The target is a putative ribonuclease H-like domain-containing protein from Rosa.

Target sequence: MGIWSIWKNKNSMLWDNTSRPAADLFLSAMTWLDEFKKAQASSEINRSQGIERWQPAQGSLVKINVDGAFLPSLNHGGLGGIVQDSNGQFMGALDHSVPHISSAKQAELLAIRVGLDLLQQLHLDRAIVETDCLTVVQDIAYKNAALTEFGSIIDDILMLLRSMPEVQIKYAPWSCNKVAHRLASIGSESHKNETWLTHSPSCIADVLLYDCNLLNH

Starting nanobody binder, numbered sequentially along the chain: QVQLVESGGGLVQAGGSLKVSCAASGRTFIELSMAWFRQAPGKEREFVSGINPYGDTRYADSVKGRFTISRDNTKNTVSLQMDSLKPEDTAVYYCAAVDALSGGPSSEDYYEYWGQGTQVTVSS

Co-folded model of the target and the binder:
């Protein structure tokens, strides 16, 4: 199994131990999910051990989930973003096609930037931005634009965050980011940029309904 | 999950100093953003100070220059050194935590885990 480090700073290490998200994936991803389905009677007791589901932000906070997809053979990607209120209700979404990109990290950074743009367009200044790329969160938090290949994107993100000082970027495991992943995948294949501000796209309606029903039960 | 236990509260004279500490139990302390909030009788709980895993700190204007937040990752503790205490600093002090954030937000809505509080009383 992979060993991860989540410690990093100038005088000590941040490291992702087996990466807590990666450790959850390594420990249980394919095999645990299969065995979990078979063990029906105890599944409620497990509380989805190591498999987290999306949760709305607390209080009056809004959550935006973002994801970047990268197709290495095509140097092409997609960006996904979905905004939900504290009840899981739709507030906005995007899927964008991105040509001429060189890595998954670049796609993830672009997804954060376009997600912040969407928050600004929606006039939402108290929100949590969730990404499943821990490295990107760390690069933004360290403000190390000069030390990364994509420093200009990080500078843009830092400027947007300065204009929205209560907006926070947070890591979330992949299992909590599925709508954004689906949107990014669609964007990578569509060759279009789509944004929804009033009603949700049909391609995510099932997941949105599921999220709302879990919260209401 | 994360459990937070505050300690170090007490009675102190105005102009004095006091240090409160918060012990976190759980596997994820080094990945937590931590904060101190306080609540005086009859008032709403207010932000005092915060620290994230990357070393960024934030202070409320009312305590800036007098209070110092620090963390000790080997002991899984966050501490608040309170100097030049005033009677208006009298409150229950609460430790709060959430998975690492890029900054230090002042709204309690961002914080998921809370301690039970420790009383700080500053006599005139």
């Amino acid at each position: 199994m992979g060993i991860w480090s989540i410690w990093k700073n100038k005088n000590s290490m941040l490291w992702d131990n087996t990466s807590r998200p990666a450790a959850d994936l390594f420990l249980s991803a394919m095999t645990w999910l299969d065995e979990f389905k078979k063990a029906q009677a105890s599944s409620e007791i497990n509380r989805s051990q190591g498999i987290e589901r999306w949760q709305p932000a607390q209080g009056s906070l809004v959550k935006i989930n973002v994801d970047g997809a990268f197709l290495p053979s095509l140097n092409h990607g997609g960006l996904g973003g979905i905004v939900q209120d504290s009840n899981g209700q739709f507030m906005g979404a995007l899927d964008h096609s991105v040509p001429h990109i060189s890595s998954a990290k670049q796609a993830e950074l672009l997804a954060i930037r376009v997600g912040l743009d969407l928050l600004q367009q929606l006039h939402l200044d108290r929100a949590i931005v969730e990404t499943d790329c821990l490295t990107v969160v760390q690069d933004i938090a360290y403000k190390n634009a000069a030390l990364t290949e994509f420093g200009s994107i990080i500078d843009d993100i830092l400027m947007l965050l300065r204009s929205m000082p209560e907006v926070q970027i947070k890591y979330a495991p992949w299992s909590c980011n599925k709508v954004a992943h689906r949107l990014a995948s669609i964007g990578s294949e569509s060759h279009k940029n789509e944004t929804w501000l009033t009603h949700s796209p049909s391609c995510i309606a099932d997941v949105l309904l599921y999220d709302c029903n879990l919260l209401n039960h | 999950q994360v459990q937070l236990v505050e300690s170090g509260g007490g009675l102190v004279q105005a102009g004095g100093s006091l240090k409160v500490s918060c012990a976190a139990s759980g596997r994820t302390f080094i990945e937590l953003s931590m904060a101190w909030f306080r609540q005086a009788p009859g008032k709403e709980r207010e932000f005092v100070s915060g620290i994230n895993p990357y070393g960024d700190t934030r202070y409320a204007d009312s305590v800036k220059g007098r209070f110092t937040i620090s963390r000790d990752n080997t002991k899984n503790t966050v501490s608040l050194q309170m100097d030049s205490l005033k009677p208006e600093d009298t409150a229950v002090y609460y430790c709060a935590a959430v998975d690492a954030l890029s900054g230090g937000p002042s709204s309690e809505d961002y914080y998921e885990y809370w301690g039970q509080g420790t009383q700080v009383t500053v006599s005139s």

All structures and changes in binding described here come from computation, not experiment.

## Round 1: Tyr54→Glu/Gly104→Asn

Binder Tyr54, in CDR2, rests against target helix residues Gln138, Ala141 and Tyr142, while Gly104 in CDR3 grazes target Gln168. Substituting both greatly reduces predicted binding. No reliable complex emerges; lost aromatic packing may be responsible, but the two effects cannot be separated.

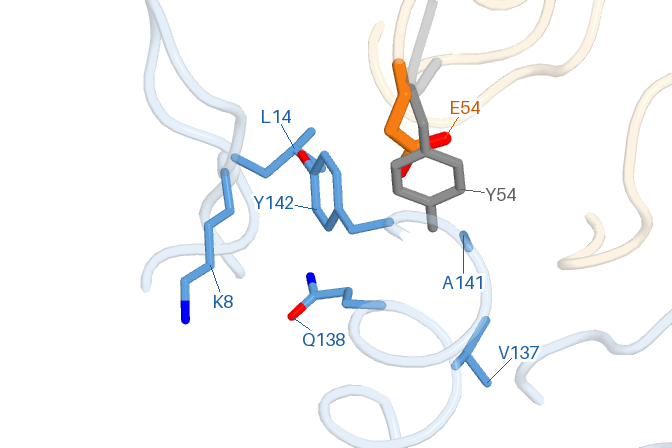
Tyr54→Glu overlaid on the earlier pose, with the old side chain gray, the new one orange and target residues, including Gln138, Ala141 and Tyr142, blue. Here and below, any dashes link polar atoms that lie close in one sampled model; some don't hold up in repeat predictions, and the text doesn't count them.

## Round 2: Ser102→Arg/Asp109→Leu

In CDR3, Ser102 hydrogen-bonds to the backbone of target Ile169, and Asp109 touches target Leu61 and forms a salt bridge with Arg126. Predicted binding is sharply reduced. The binder has no dependable placement, possibly because of added bulk beside the target strand, the lost charge pair, or both.

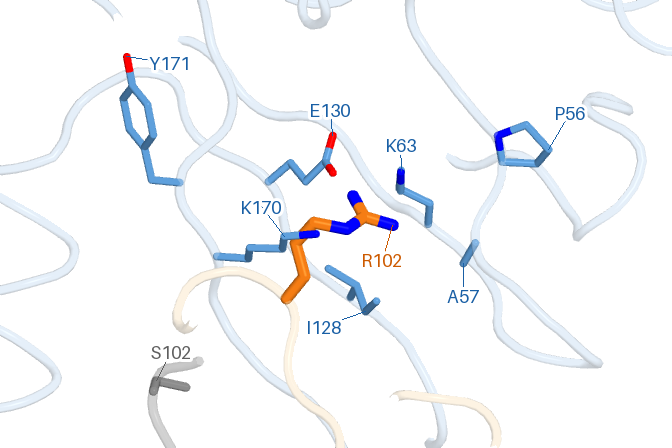
Ser102→Arg overlaid on the earlier pose, with target Ile128, Lys170 and Tyr171.

## Round 3: Glu112→Arg

This substitution reverses the charge of a CDR3 residue that only brushes target Gln58. A large reduction in predicted binding follows, with no well-defined complex. So faint a contact does not explain the result.

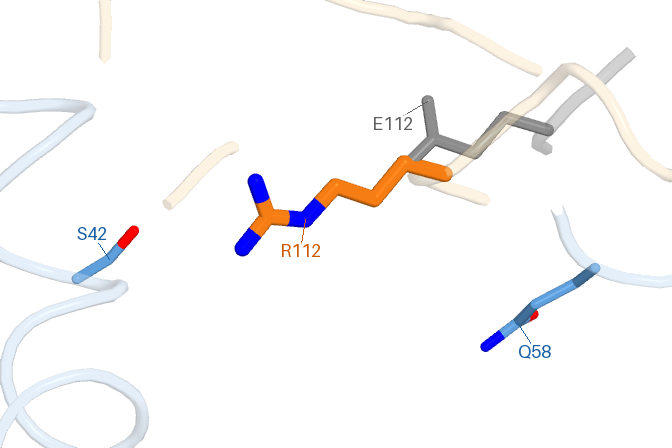
Glu112→Arg with target Ser42 and Gln58.

## Round 4: Asp99→Tyr

Asp99 in CDR3 makes marginal contact with target Lys170. With tyrosine here, predicted binding is strongly reduced. The binder's position becomes uncertain; the small acid may support the loop's shape or offer a loose attraction to the lysine.

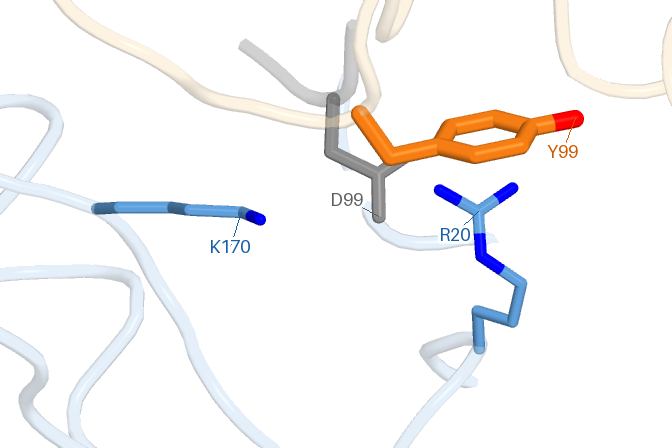
Asp99→Tyr overlaid on the earlier pose, with target Arg20 and Lys170.

## Round 5: Tyr54→Lys

Binder Tyr54, lying against target Gln138, Ala141 and Tyr142, now changes alone. Predicted binding is greatly reduced, and no reliable complex forms. Together with round 1, this suggests that a charged side chain of either sign is a poor replacement for a ring on this helix.

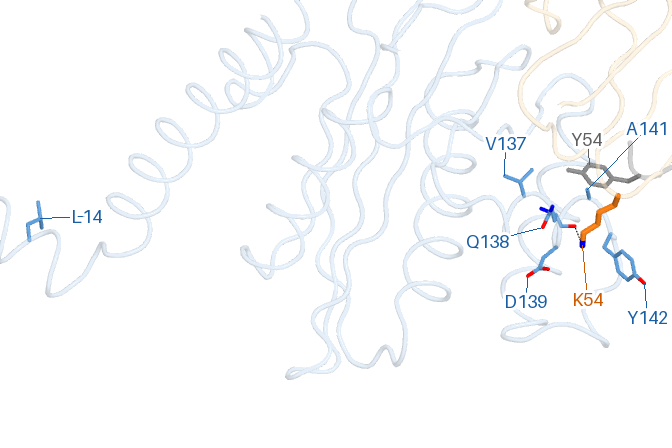
Tyr54→Lys with target Gln138, Ala141 and Tyr142.

## Round 6: Tyr110→Arg

Tyr110 in CDR3 contacts target Leu61, Ile128 and Gln168 and hydrogen-bonds to the Glu166 backbone. Arginine reduces predicted binding. The variant cannot be placed with confidence, perhaps because this partly nonpolar patch accommodates a charge poorly.

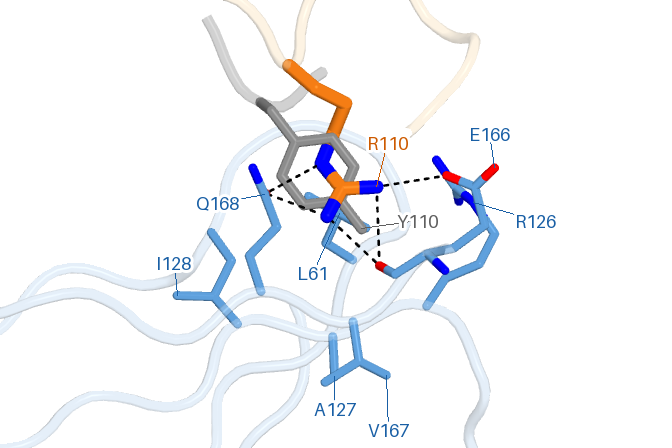
Tyr110→Arg with target Leu61, Ile128, Glu166 and Gln168.

## Round 7: Tyr110→Leu

The same binder tyrosine, beside target Leu61, Ile128 and Gln168, gives way to a smaller aliphatic residue. Predicted binding is improved, and this variant replaces the starting design as the running best.

Leu110 sits against target Leu61, Glu166 and Gln168, and its backbone hydrogen-bonds to Gln168. The binder shifts: its Tyr54 trades target Tyr142 for Leu158, its Asp56 pairs with target Arg162, and its Arg58 meets target Pro165, while its Leu101 leaves target Gln168 and Lys170. The smaller side chain may permit a better overall fit.

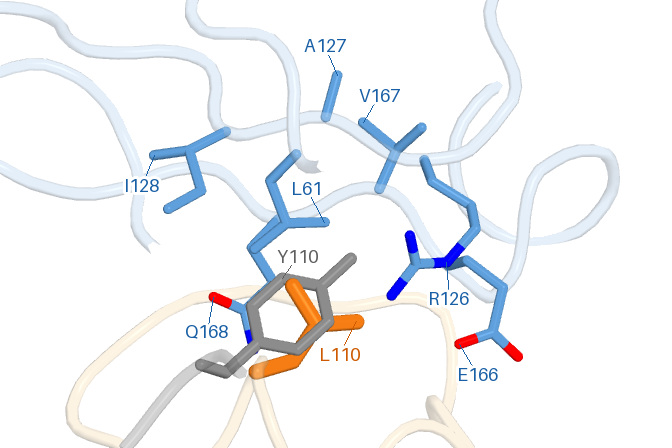
Tyr110→Leu with target Leu61, Ile128, Glu166 and Gln168.

## Round 8: Gly103→Pro

In the running best, Gly103 of CDR3 skims target Leu161, Pro165 and Val167. Predicted binding is sharply reduced by proline. No dependable complex results, so the loop may not accommodate a restricted backbone in this setting.

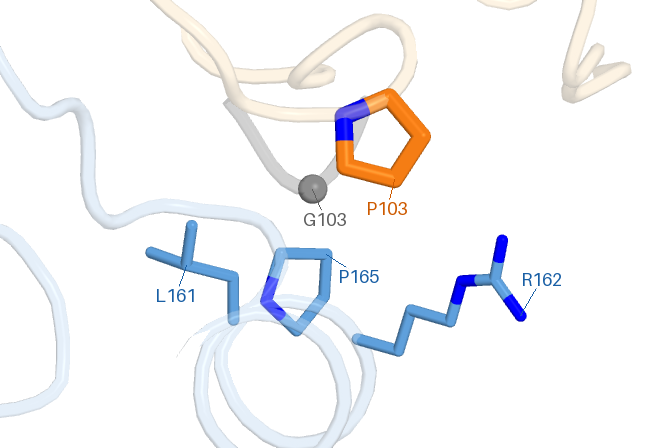
Gly103→Pro with target Leu161, Arg162 and Pro165.

## Round 9: Tyr54→Trp

Binder Tyr54 now touches target Ala141 and Leu158 and hydrogen-bonds to the Ile140 backbone. Tryptophan improves predicted binding and joins Leu110 in the running best.

Trp54 hydrogen-bonds to the backbones of target Ile140 and Ala141 and lies against Ile140, Leu158 and Leu161. Its larger ring probably covers these nonpolar helix surfaces more fully, outweighing the lost contacts of binder Val98 with target Gln168 and binder Ser106 with target Glu166.

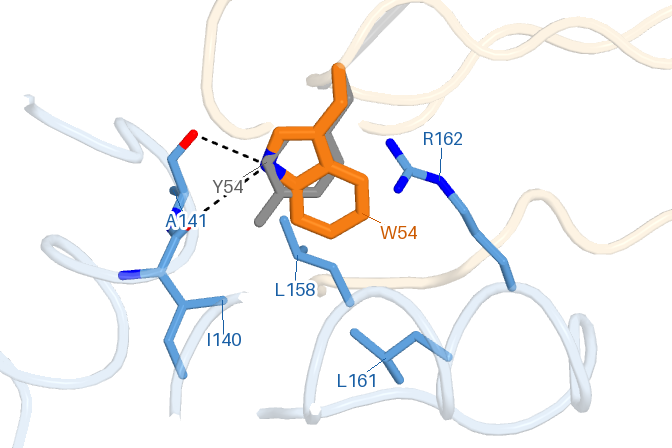
Tyr54→Trp with target Ile140, Ala141, Leu158 and Leu161.

## Round 10: Leu110→Phe

Binder Leu110 contacts target Leu61 and Glu166, with a backbone hydrogen bond to Gln168. Predicted binding is greatly reduced. Phenylalanine reaches target Ile128 but loses that hydrogen bond, and target Glu166 exchanges its bond with binder Ser107 for one with Ser106. The ring may disturb the polar contacts around it, despite adding packing.

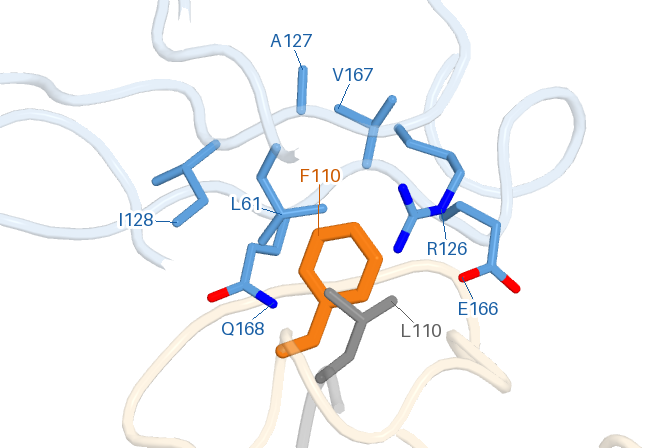
Leu110→Phe with target Leu61, Ile128, Glu166 and Gln168.

## Round 11: Asp56→Tyr

Asp56 in CDR2 lies against target Arg162 and forms a salt bridge with it. The substitution reduces predicted binding. Tyrosine still touches the arginine but cannot pair with its charge, which suggests that the salt bridge matters more than contact alone.

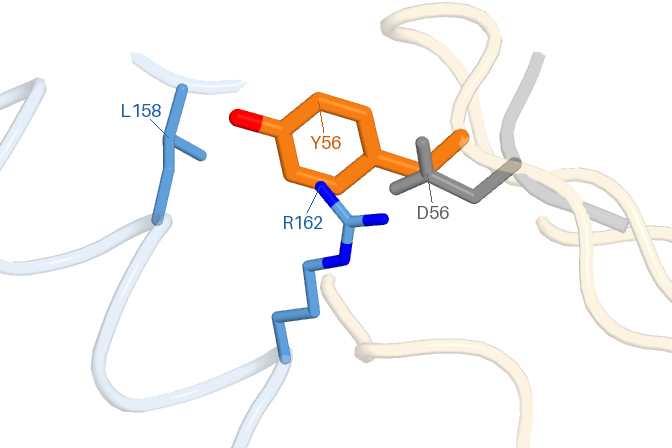
Asp56→Tyr with target Leu158 and Arg162.

## Round 12: Pro53→Ile/Gly103→Pro

Pro53 in CDR2 has no consistent target contact, and Gly103 in CDR3 only grazes target Leu161, Arg162, Pro165 and Val167. Predicted binding is improved, and both substitutions enter the running best.

Ile53 meets target Ala141, and Pro103 rests on target Leu161 and Pro165. CDR1 also gains contacts, Phe29 with target Leu134 and Tyr171 and Ile30 with target Val137, while binder Arg58 leaves target Pro165. Broader nonpolar contact is a plausible cause, but neither substitution can be credited alone. The contrast with round 8 suggests that Pro103 depends on Ile53, Trp54 or both.

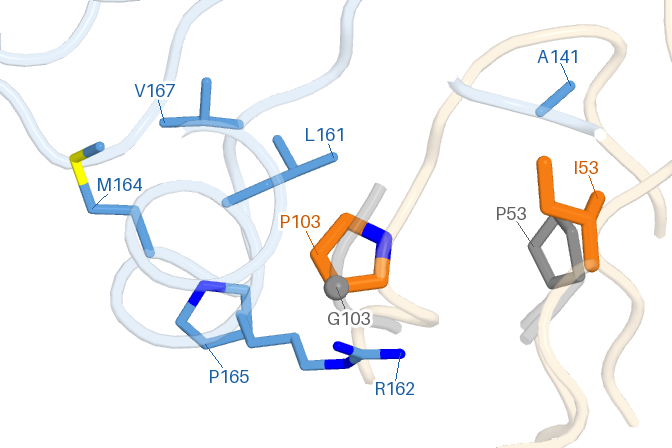
Pro53→Ile/Gly103→Pro with target Ala141, Leu161 and Pro165.

## Round 13: Trp54→Tyr

This reversion removes the binder indole that contacts target Ala141, Lys143, Leu158 and Leu161 and hydrogen-bonds to the helix backbone. Predicted binding is strongly reduced, with no reliable placement. Although tyrosine serves in earlier designs, the present arrangement appears to need the larger ring.

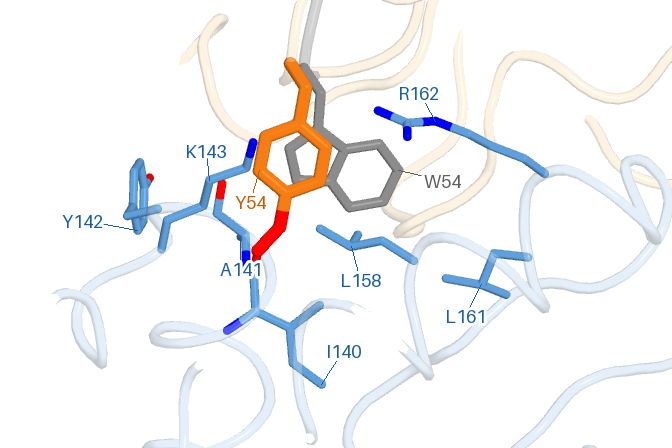
Trp54→Tyr with target Ile140, Ala141, Lys143, Leu158 and Leu161.

## Round 14: Leu101→Phe

Leu101 in CDR3 nestles among target Val137, Ile140, Ala141 and Ile169, and shares a backbone hydrogen bond with Ile169. Phenylalanine greatly reduces predicted binding. No well-defined complex remains, probably because the rigid ring is too large for this nonpolar site.

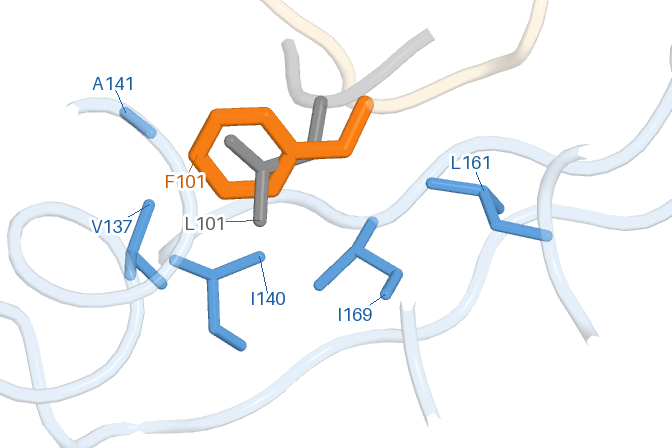
Leu101→Phe overlaid on the earlier pose, with target Val137, Ile140, Ala141 and Ile169.

## Round 15: Leu101→Val

The binder leucine between target Val137, Ile140, Ala141 and Ile169 is now shortened. Predicted binding is essentially unchanged, and the running best keeps leucine. Valine retains the backbone bond and the packing on target Ile140 and Ala141, though not on Val137 or Ile169, and binder Trp54 loses some helix contacts. The site seems to tolerate a smaller aliphatic group more readily than extra bulk.

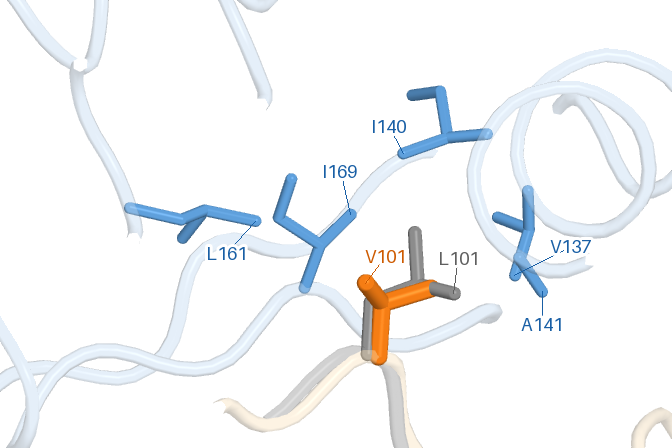
Leu101→Val with target Val137, Ile140, Ala141 and Ile169.

## Round 16: Asp109→Tyr

Asp109 in CDR3 forms a salt bridge with target Arg126. With tyrosine, predicted binding is reduced. The ring lies against target Gln58 and Gly59 instead, and binder Phe29 and Ile30 lose the contacts gained in round 12. New polar links, from binder Glu31 to target Tyr142 and from binder Arg58 and Ser106 to target Glu166, apparently do not compensate.

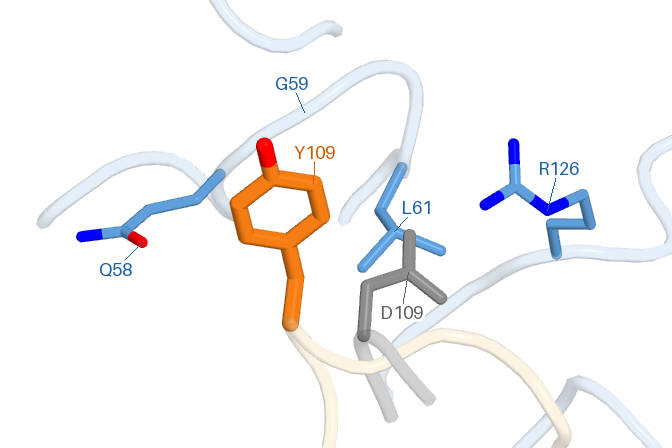
Asp109→Tyr with target Gln58, Gly59 and Arg126.

## Round 17: Leu101→Gln/Ser102→Arg

Binder Leu101 occupies the nonpolar site beside target Ile169, while its neighbor Ser102 touches and hydrogen-bonds to target Gln168. The pair of substitutions sharply reduces predicted binding and leaves the binder's position uncertain. Burying a polar amide, crowding the strand with arginine, or both could be responsible.

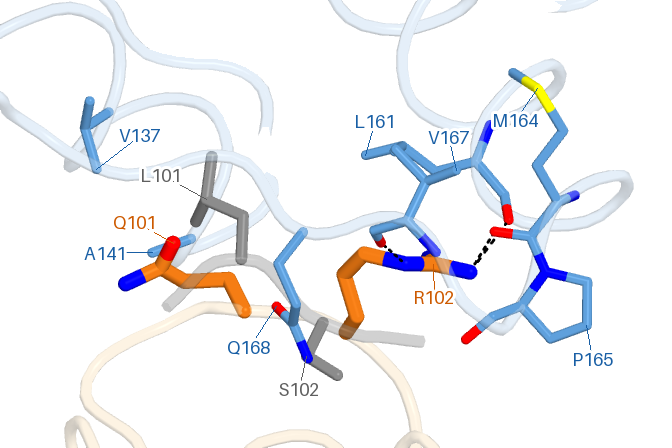
Leu101→Gln/Ser102→Arg with target Val137, Ala141, Leu161 and Gln168.

## Final design and target preferences

The best design comes from round 12 and carries Pro53→Ile/Tyr54→Trp/Gly103→Pro/Tyr110→Leu. Its predicted binding is greatly improved over the start, and its interface is modelled with confidence.

Final sequence: QVQLVESGGGLVQAGGSLKVSCAASGRTFIELSMAWFRQAPGKEREFVSGINIWGDTRYADSVKGRFTISRDNTKNTVSLQMDSLKPEDTAVYYCAAVDALSPGPSSEDLYEYWGQGTQVTVSS

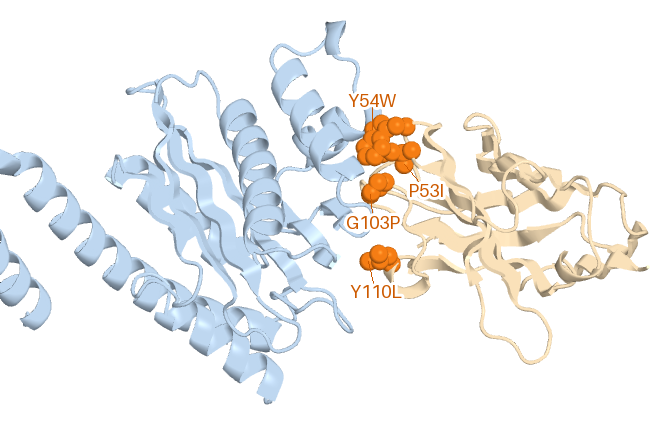
The final complex, with the target pale blue, the binder pale orange and side chains that differ from the start as orange spheres.

The predictions favor closely fitted nonpolar contacts. At binder position 54, tryptophan spans target Ala141, Leu158 and Leu161 while hydrogen-bonding to the helix backbone. Position 101 takes leucine or valine, with its backbone paired to target Ile169, and position 110 does best with leucine beside target Leu61 and Gln168. Binder Ile53 and Pro103, introduced together alongside Trp54, extend the packing.

Around these contacts, the predictions favor acidic binder residues at 56 and 109, facing target Arg162 and Arg126. They also favor keeping binder Asp99 and Glu112, the latter paired with target Lys170 in the final model. They disfavor charge at 54, phenylalanine at 101 or 110, arginine at 110 or 112, and Pro103 without the accompanying CDR2 substitutions. Arginine at 102 is also suspect, though it is never tested alone.